The binder covers an exposed stretch of β-sheet on a SirA-like protein from Bacillales, along with neighbouring loops and helix side chains. It is an 84-residue minibinder whose third strand pairs with the edge of that sheet, while its second strand lies alongside.

Target sequence: MSIKKQDQVLVSGSLDVRGESCPYPELYTLDAIKQLESGQILEVIADCPQSFINVPESAEKHGHKVLNTVKNGSTSYFYIQVK

Starting binder: SPEANISVYARRDGREELLLNRDMRPELDRNGRALDEVIRNYVPEDADVEVEVDVDKGYVAEADIRRRGTTVVIFIEIRRRPPQ

All structures and binding effects here are computed predictions, with no experimental measurement behind them. Each step makes mutations in the current lead, initially the starting binder, and is judged against it.

Step 1. Binder Arg22 forms a salt bridge with target Glu43, rests against Tyr77 and hydrogen-bonds to Tyr79. Binder Glu37 touches target Phe52 and pairs backbones with Lys71. What do Arg22Val and Glu37Ala do?

Prediction: They greatly impair binding, leaving no reliable pose. Valine cannot reproduce arginine's polar contacts, a plausible cause, though either mutation could contribute.

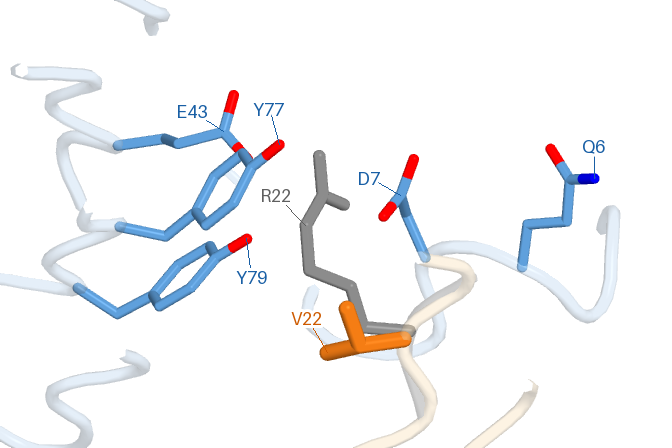
Arg22Val overlaid on the earlier pose near target Glu43, Tyr77 and Tyr79, with the old side chain gray, the new orange and target residues blue. Here and below, any dashes link polar atoms that lie close in one sampled model; the description keeps to bonds found in a majority of the models.

Step 2. The backbone of binder Leu19 hydrogen-bonds to target Asn68. What if Leu19Gln accompanies Arg22Val?

Prediction: Binding is again severely impaired, and the binder cannot be placed confidently. Suspicion falls on the shared loss of Arg22, although it is not tested alone.

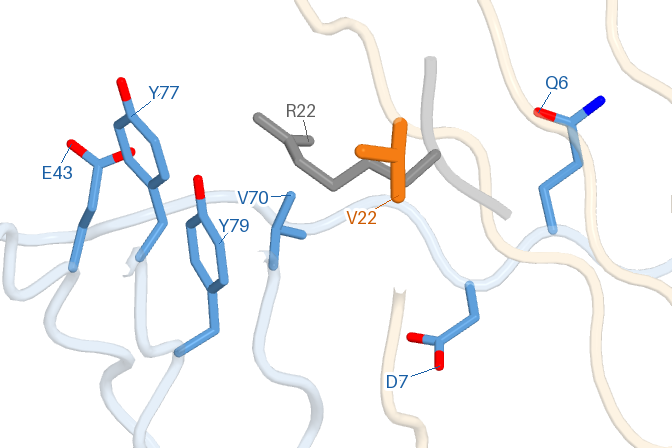
Arg22Val near target Glu43, Val70, Tyr77 and Tyr79.

Step 3. Binder Leu18 lies against target Gln8, and binder Asn41 hydrogen-bonds to the backbone of target Val66 and Leu67. How do Leu18Asp and Asn41Ile fare?

Prediction: The pair strongly impairs binding, with no dependable pose. Isoleucine lacks a hydrogen-bonding side chain and aspartate trades nonpolar surface for charge; either may matter.

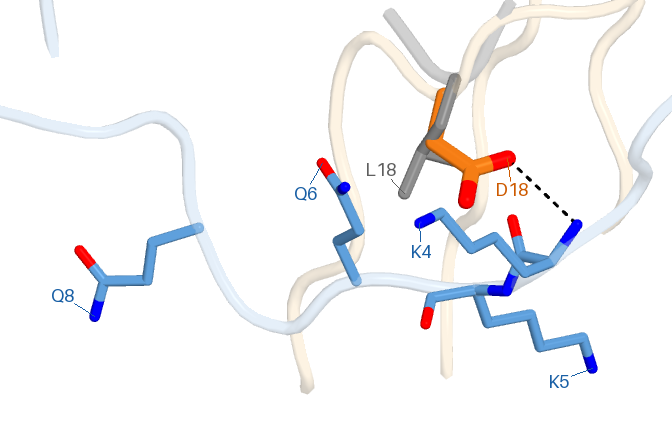
Leu18Asp beside target Lys4, Lys5, Gln6 and Gln8.

Step 4. Binder Met24 contacts target Asn72, while binder Glu37 meets target Phe52 and Lys71. What follows from Met24Arg and Glu37Ile?

Prediction: Binding is greatly impaired. No trustworthy pose emerges, so contacts cannot show which mutation is responsible.

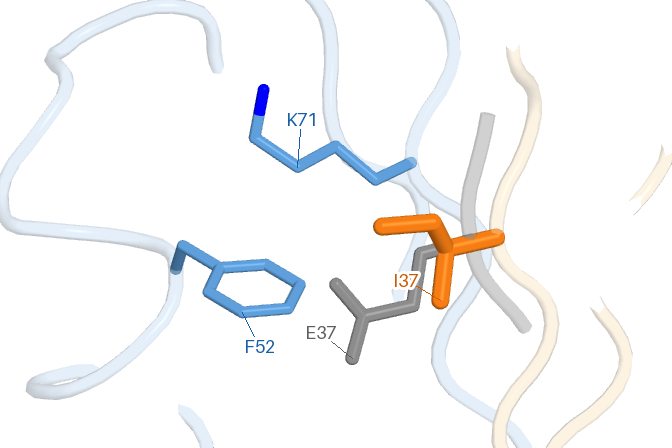
Glu37Ile beside target Phe52 and Lys71.

Step 5. On the binder's third strand, Leu35 has no stable target contact, while Arg40 lies against target Leu67 and Asn68, hydrogen-bonding to the latter. What do Leu35Asp and Arg40Asn change?

Prediction: They greatly improve binding, and this variant becomes the current lead. Asn40 keeps the hydrogen bond and Asp35 makes no lasting contact. Binder Ile39 gains packing against target Thr69, although a hydrogen bond to target Ser74 and packing against Leu67 disappear. A shorter polar residue at 40 may let the strands fit better, but the mutations' effects cannot be separated.

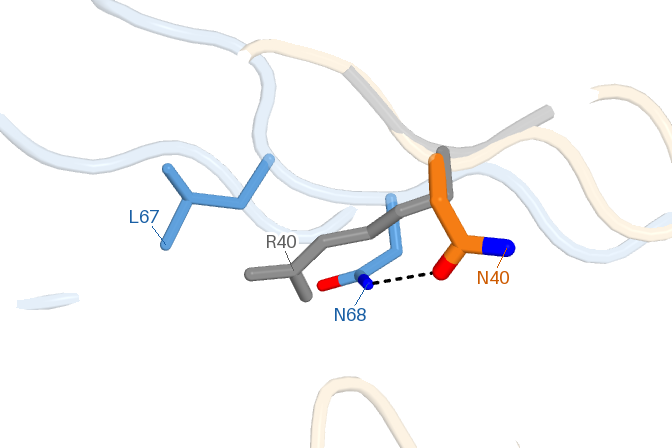
Arg40Asn beside target Leu67 and Asn68.

Step 6. Binder Val38 sits against target Val70, and binder Arg22 reaches target Glu43, Tyr77 and Tyr79. What about Arg22Val with Val38Asn?

Prediction: This combination sharply impairs binding. Val22 merely rests against Tyr79, and Asn38 only grazes target Thr69 and Val70. Contacts with target Phe52, Glu60 and Gly73 are also lost, suggesting a wider loosening.

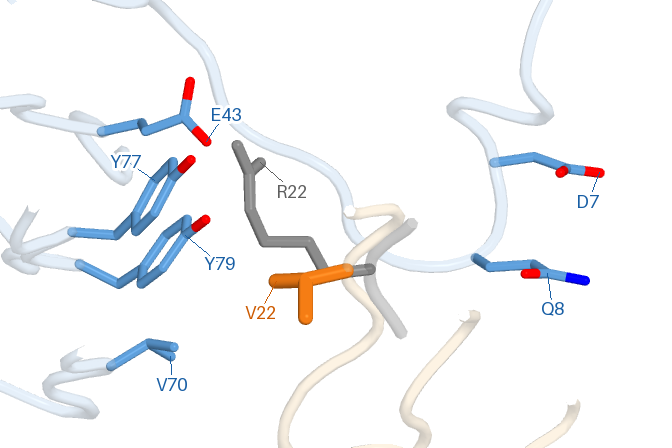
Arg22Val among target Glu43, Val70, Tyr77 and Tyr79.

Step 7. Binder Arg25, in a loop, brushes target Asn72. Binder Ile39 packs against target Phe52 and Thr69, pairing backbones with Thr69. How do Arg25Glu and Ile39Gln perform?

Prediction: Binding is heavily impaired. Glu25 still brushes Asn72, while Gln39 keeps only the backbone bond. Binder Leu19 and Leu20 release target Asn68, though binder Tyr42 regains target Leu67. Polar glutamine probably suits the aromatic patch poorly.

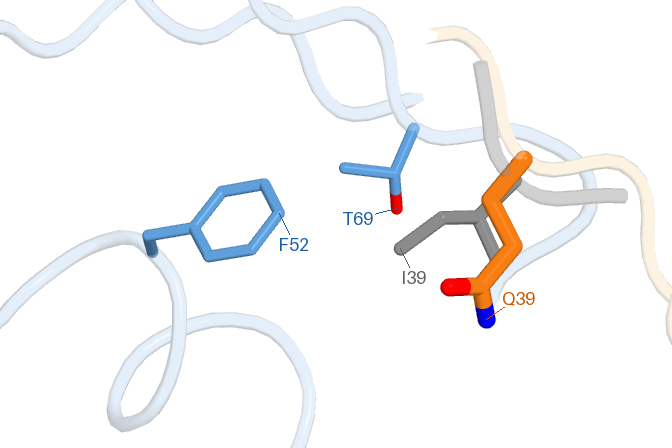
Ile39Gln beside target Phe52 and Thr69.

Step 8. Binder Asn21 skims the target's N-terminal loop, and Glu52, on the binder's fourth strand, has no persistent target contact. What comes of Asn21Trp and Glu52Ile?

Prediction: Binding is essentially unchanged. Trp21 settles against target Lys5 and Gln8, Ile52 remains unengaged, and binder Arg22 adds a hydrogen bond to target Tyr77. Packing against a possibly mobile terminus may be worth little.

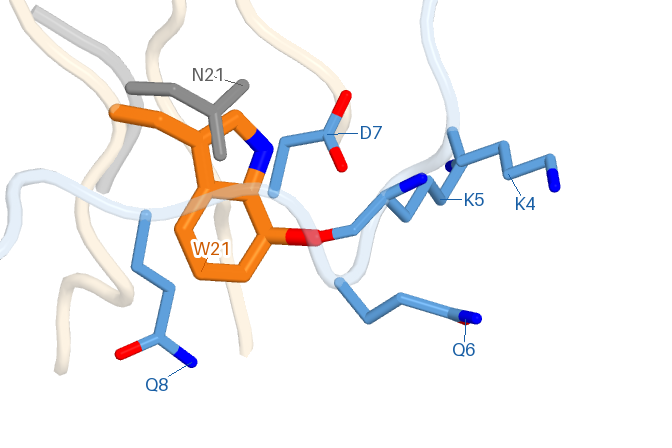
Asn21Trp beside target residues Lys4 through Gln8.

Step 9. Binder Met24 rests on target Val70 and Asn72, while binder Glu27 grazes the target turn from Asn72 to Ser74. What do Met24Leu and Glu27Asn do?

Prediction: They leave binding about the same. Leu24 keeps both contacts, and Asn27 lightly touches target Asn72 and Gly73. Leucine appears to be an adequate nonpolar substitute.

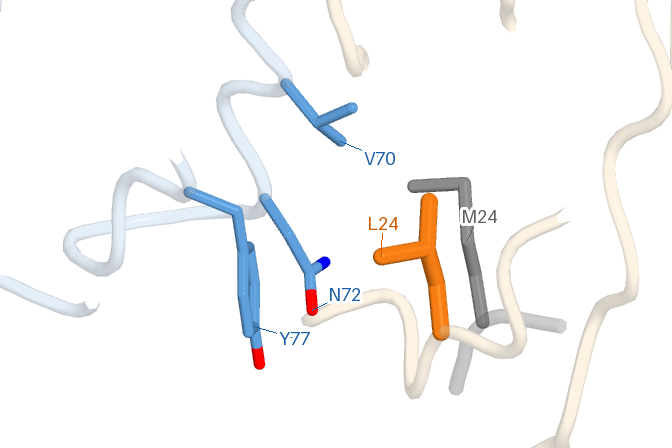
Met24Leu near target Val70, Asn72 and Tyr77.

Step 10. In the current lead, Glu37 only pairs backbones with target Lys71, while binder Ile39 covers target Phe52 and Thr69. What happens with Glu37Leu and Ile39Val?

Prediction: There is little change in binding. Both backbone bonds persist, and Leu37 picks up Phe52 as Val39 gives up its packing, so one may offset the other.

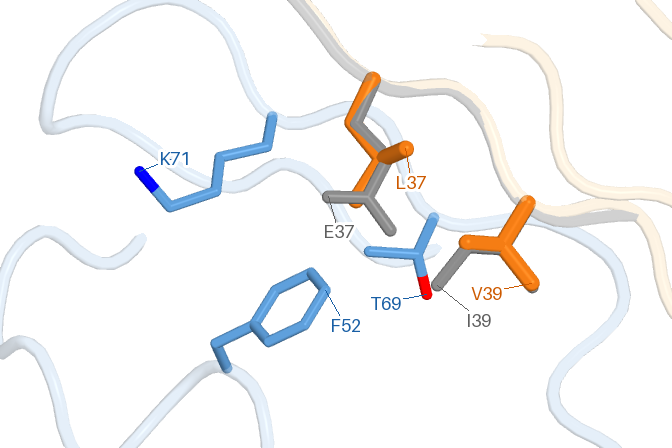
Glu37Leu and Ile39Val beside target Phe52, Thr69 and Lys71.

Step 11. Ser7, on the binder's first strand, has no regular target partner, whereas Ile39 meets target Phe52 and Thr69. How do Ser7Gln and Ile39Gln fare?

Prediction: Together they severely impair binding. Gln7 stays unengaged, Gln39 retains only its backbone bond, and binder Leu20 loses target Asn68. The parallel with step 7 points to Ile39Gln as the likely cause.

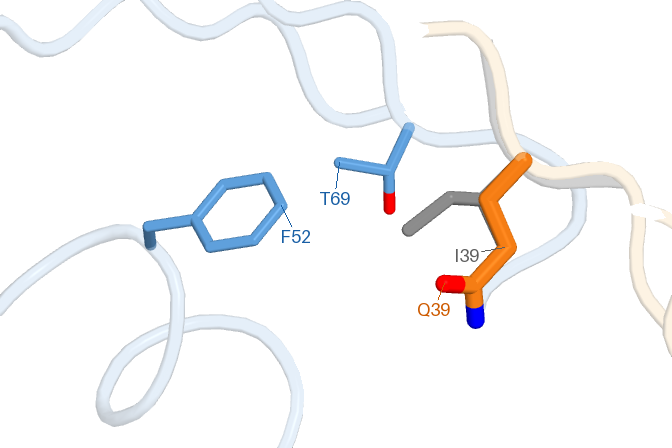
Ile39Gln with target Phe52 and Thr69.

Step 12. Binder Arg25 just reaches target Asn72, and binder Glu37 pairs with target Lys71. What results from Arg25Ser and Glu37Phe?

Prediction: Binding holds roughly level. The Ser25 backbone hydrogen-bonds to Asn72, and Phe37 keeps the pairing while packing against target Phe52 and Lys71. Binder Asp36 also meets Lys71. Why these additions bring no clear gain is unexplained.

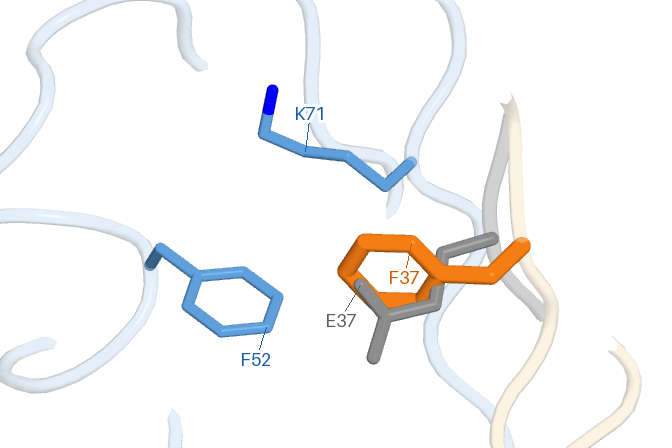
Glu37Phe beside target Phe52 and Lys71.

Step 13. Binder Leu18 now grazes target Gln6, while binder Tyr42 hydrogen-bonds to target helix residue Glu60 and leans on Lys65. What about Leu18Pro with Tyr42Arg?

Prediction: Binding is greatly impaired, and no convincing pose remains. Proline may distort the second strand, or arginine may fail to replace the aromatic ring.

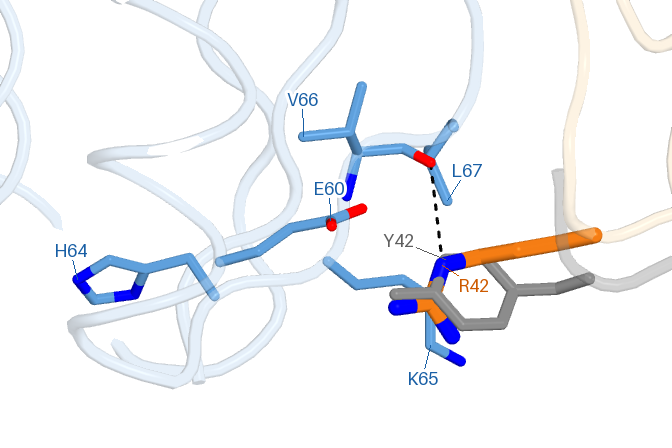
Tyr42Arg near target Glu60, His64, Lys65 and Leu67.

Step 14. Binder Glu27 skims the target turn around Gly73, and binder Asn40 hydrogen-bonds to target Asn68. How do Glu27His and Asn40Tyr affect binding?

Prediction: They strongly impair it. His27 has no stable contact, and Tyr40 touches Asn68 without the hydrogen bond. Binder Leu19 and Leu20 lose Asn68, and binder Ile39 loses its packing with target Thr69. The bulky ring may crowd the strands.

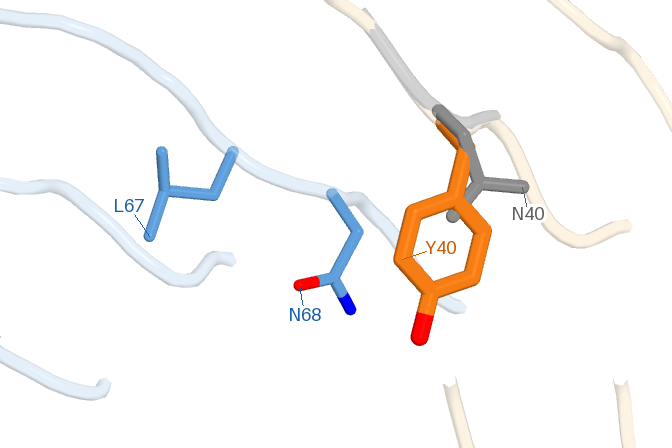
Asn40Tyr beside target Leu67 and Asn68.

Step 15. Binder Asn21 brushes the target's N-terminal loop, while binder Asp36 rests against target Asn72 and hydrogen-bonds to the Gly73 backbone. What do Asn21Arg and Asp36Ile change?

Prediction: Binding improves, making this the current lead. Arg21 only skims target Gln6 through Val9, and Ile36 keeps the packing without the hydrogen bond. Binder Glu27 now packs against target Asn72 and hydrogen-bonds to it and Thr75. Isoleucine may steady the strand, or arginine may complement target Asp7; neither is isolated.

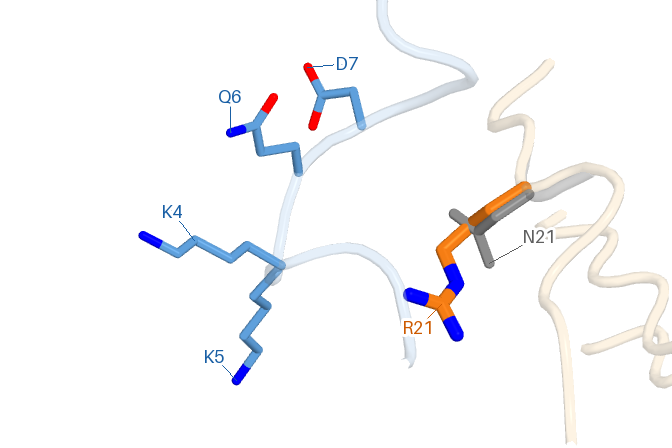
Asn21Arg near target Lys4, Lys5, Gln6 and Asp7.

Step 16. Binder Asp35 lightly touches target Lys71 through Gly73, and binder Asn40 hydrogen-bonds to target Asn68. What follows from Asp35Glu and Asn40Thr?

Prediction: Binding stays much the same. Glu35 remains peripheral and Thr40 preserves the hydrogen bond, suggesting that another small polar residue serves here. A salt bridge appears between binder Glu52 and target Lys5, without evident benefit.

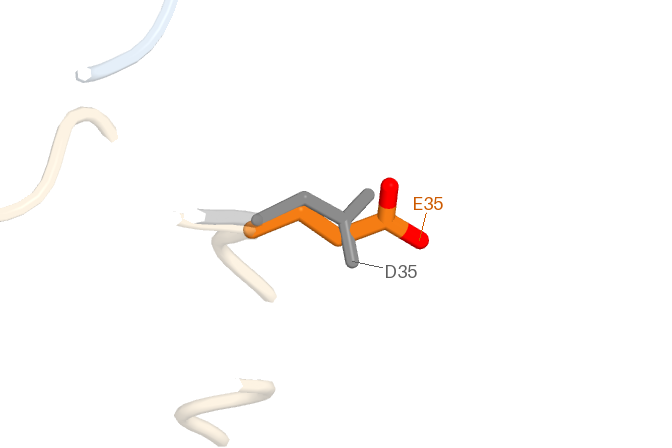
Asp35Glu, with no target residue close enough to be drawn.

The best design comes from step 15 and carries Asn21Arg, Leu35Asp, Asp36Ile and Arg40Asn. It is predicted to bind far better than the starting binder, with a confidently modelled interface.

Its sequence: SPEANISVYARRDGREELLLRRDMRPELDRNGRADIEVINNYVPEDADVEVEVDVDKGYVAEADIRRRGTTVVIFIEIRRRPPQ

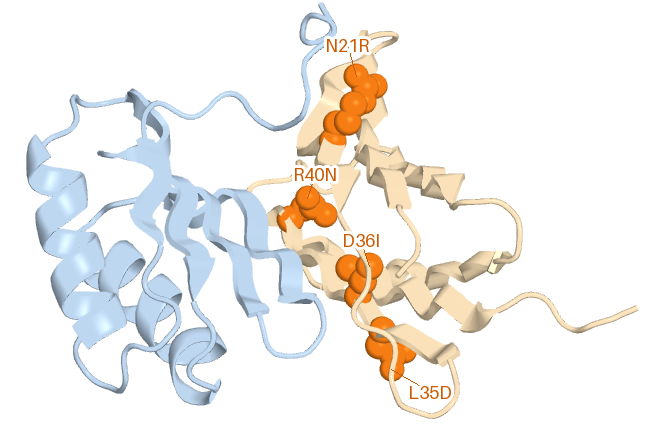
The final complex, with the target pale blue, the binder pale orange and side chains that differ from the start as orange spheres.

For this target, the predictions favor a binder strand whose positions 37, 39 and 41 pair backbones with target Lys71, Thr69 and Leu67. Along it, they favor nonpolar side chains at 38 and 39, facing target Val70 and Phe52, and a small hydrogen-bonding residue at 40, asparagine or threonine, for target Asn68. Binder Ile36 with Arg21 is favored as a pair, and methionine or leucine suits position 24.

They also favor keeping binder Arg22 against target Tyr77 and Tyr79, binder Asn41 at the sheet edge, and binder Tyr42 by target Glu60 and Lys65. The clearest choices to avoid are valine at 22 and glutamine at 39, followed by bulky residues at 40. Because the mutations all come in pairs, each of these preferences remains an inference.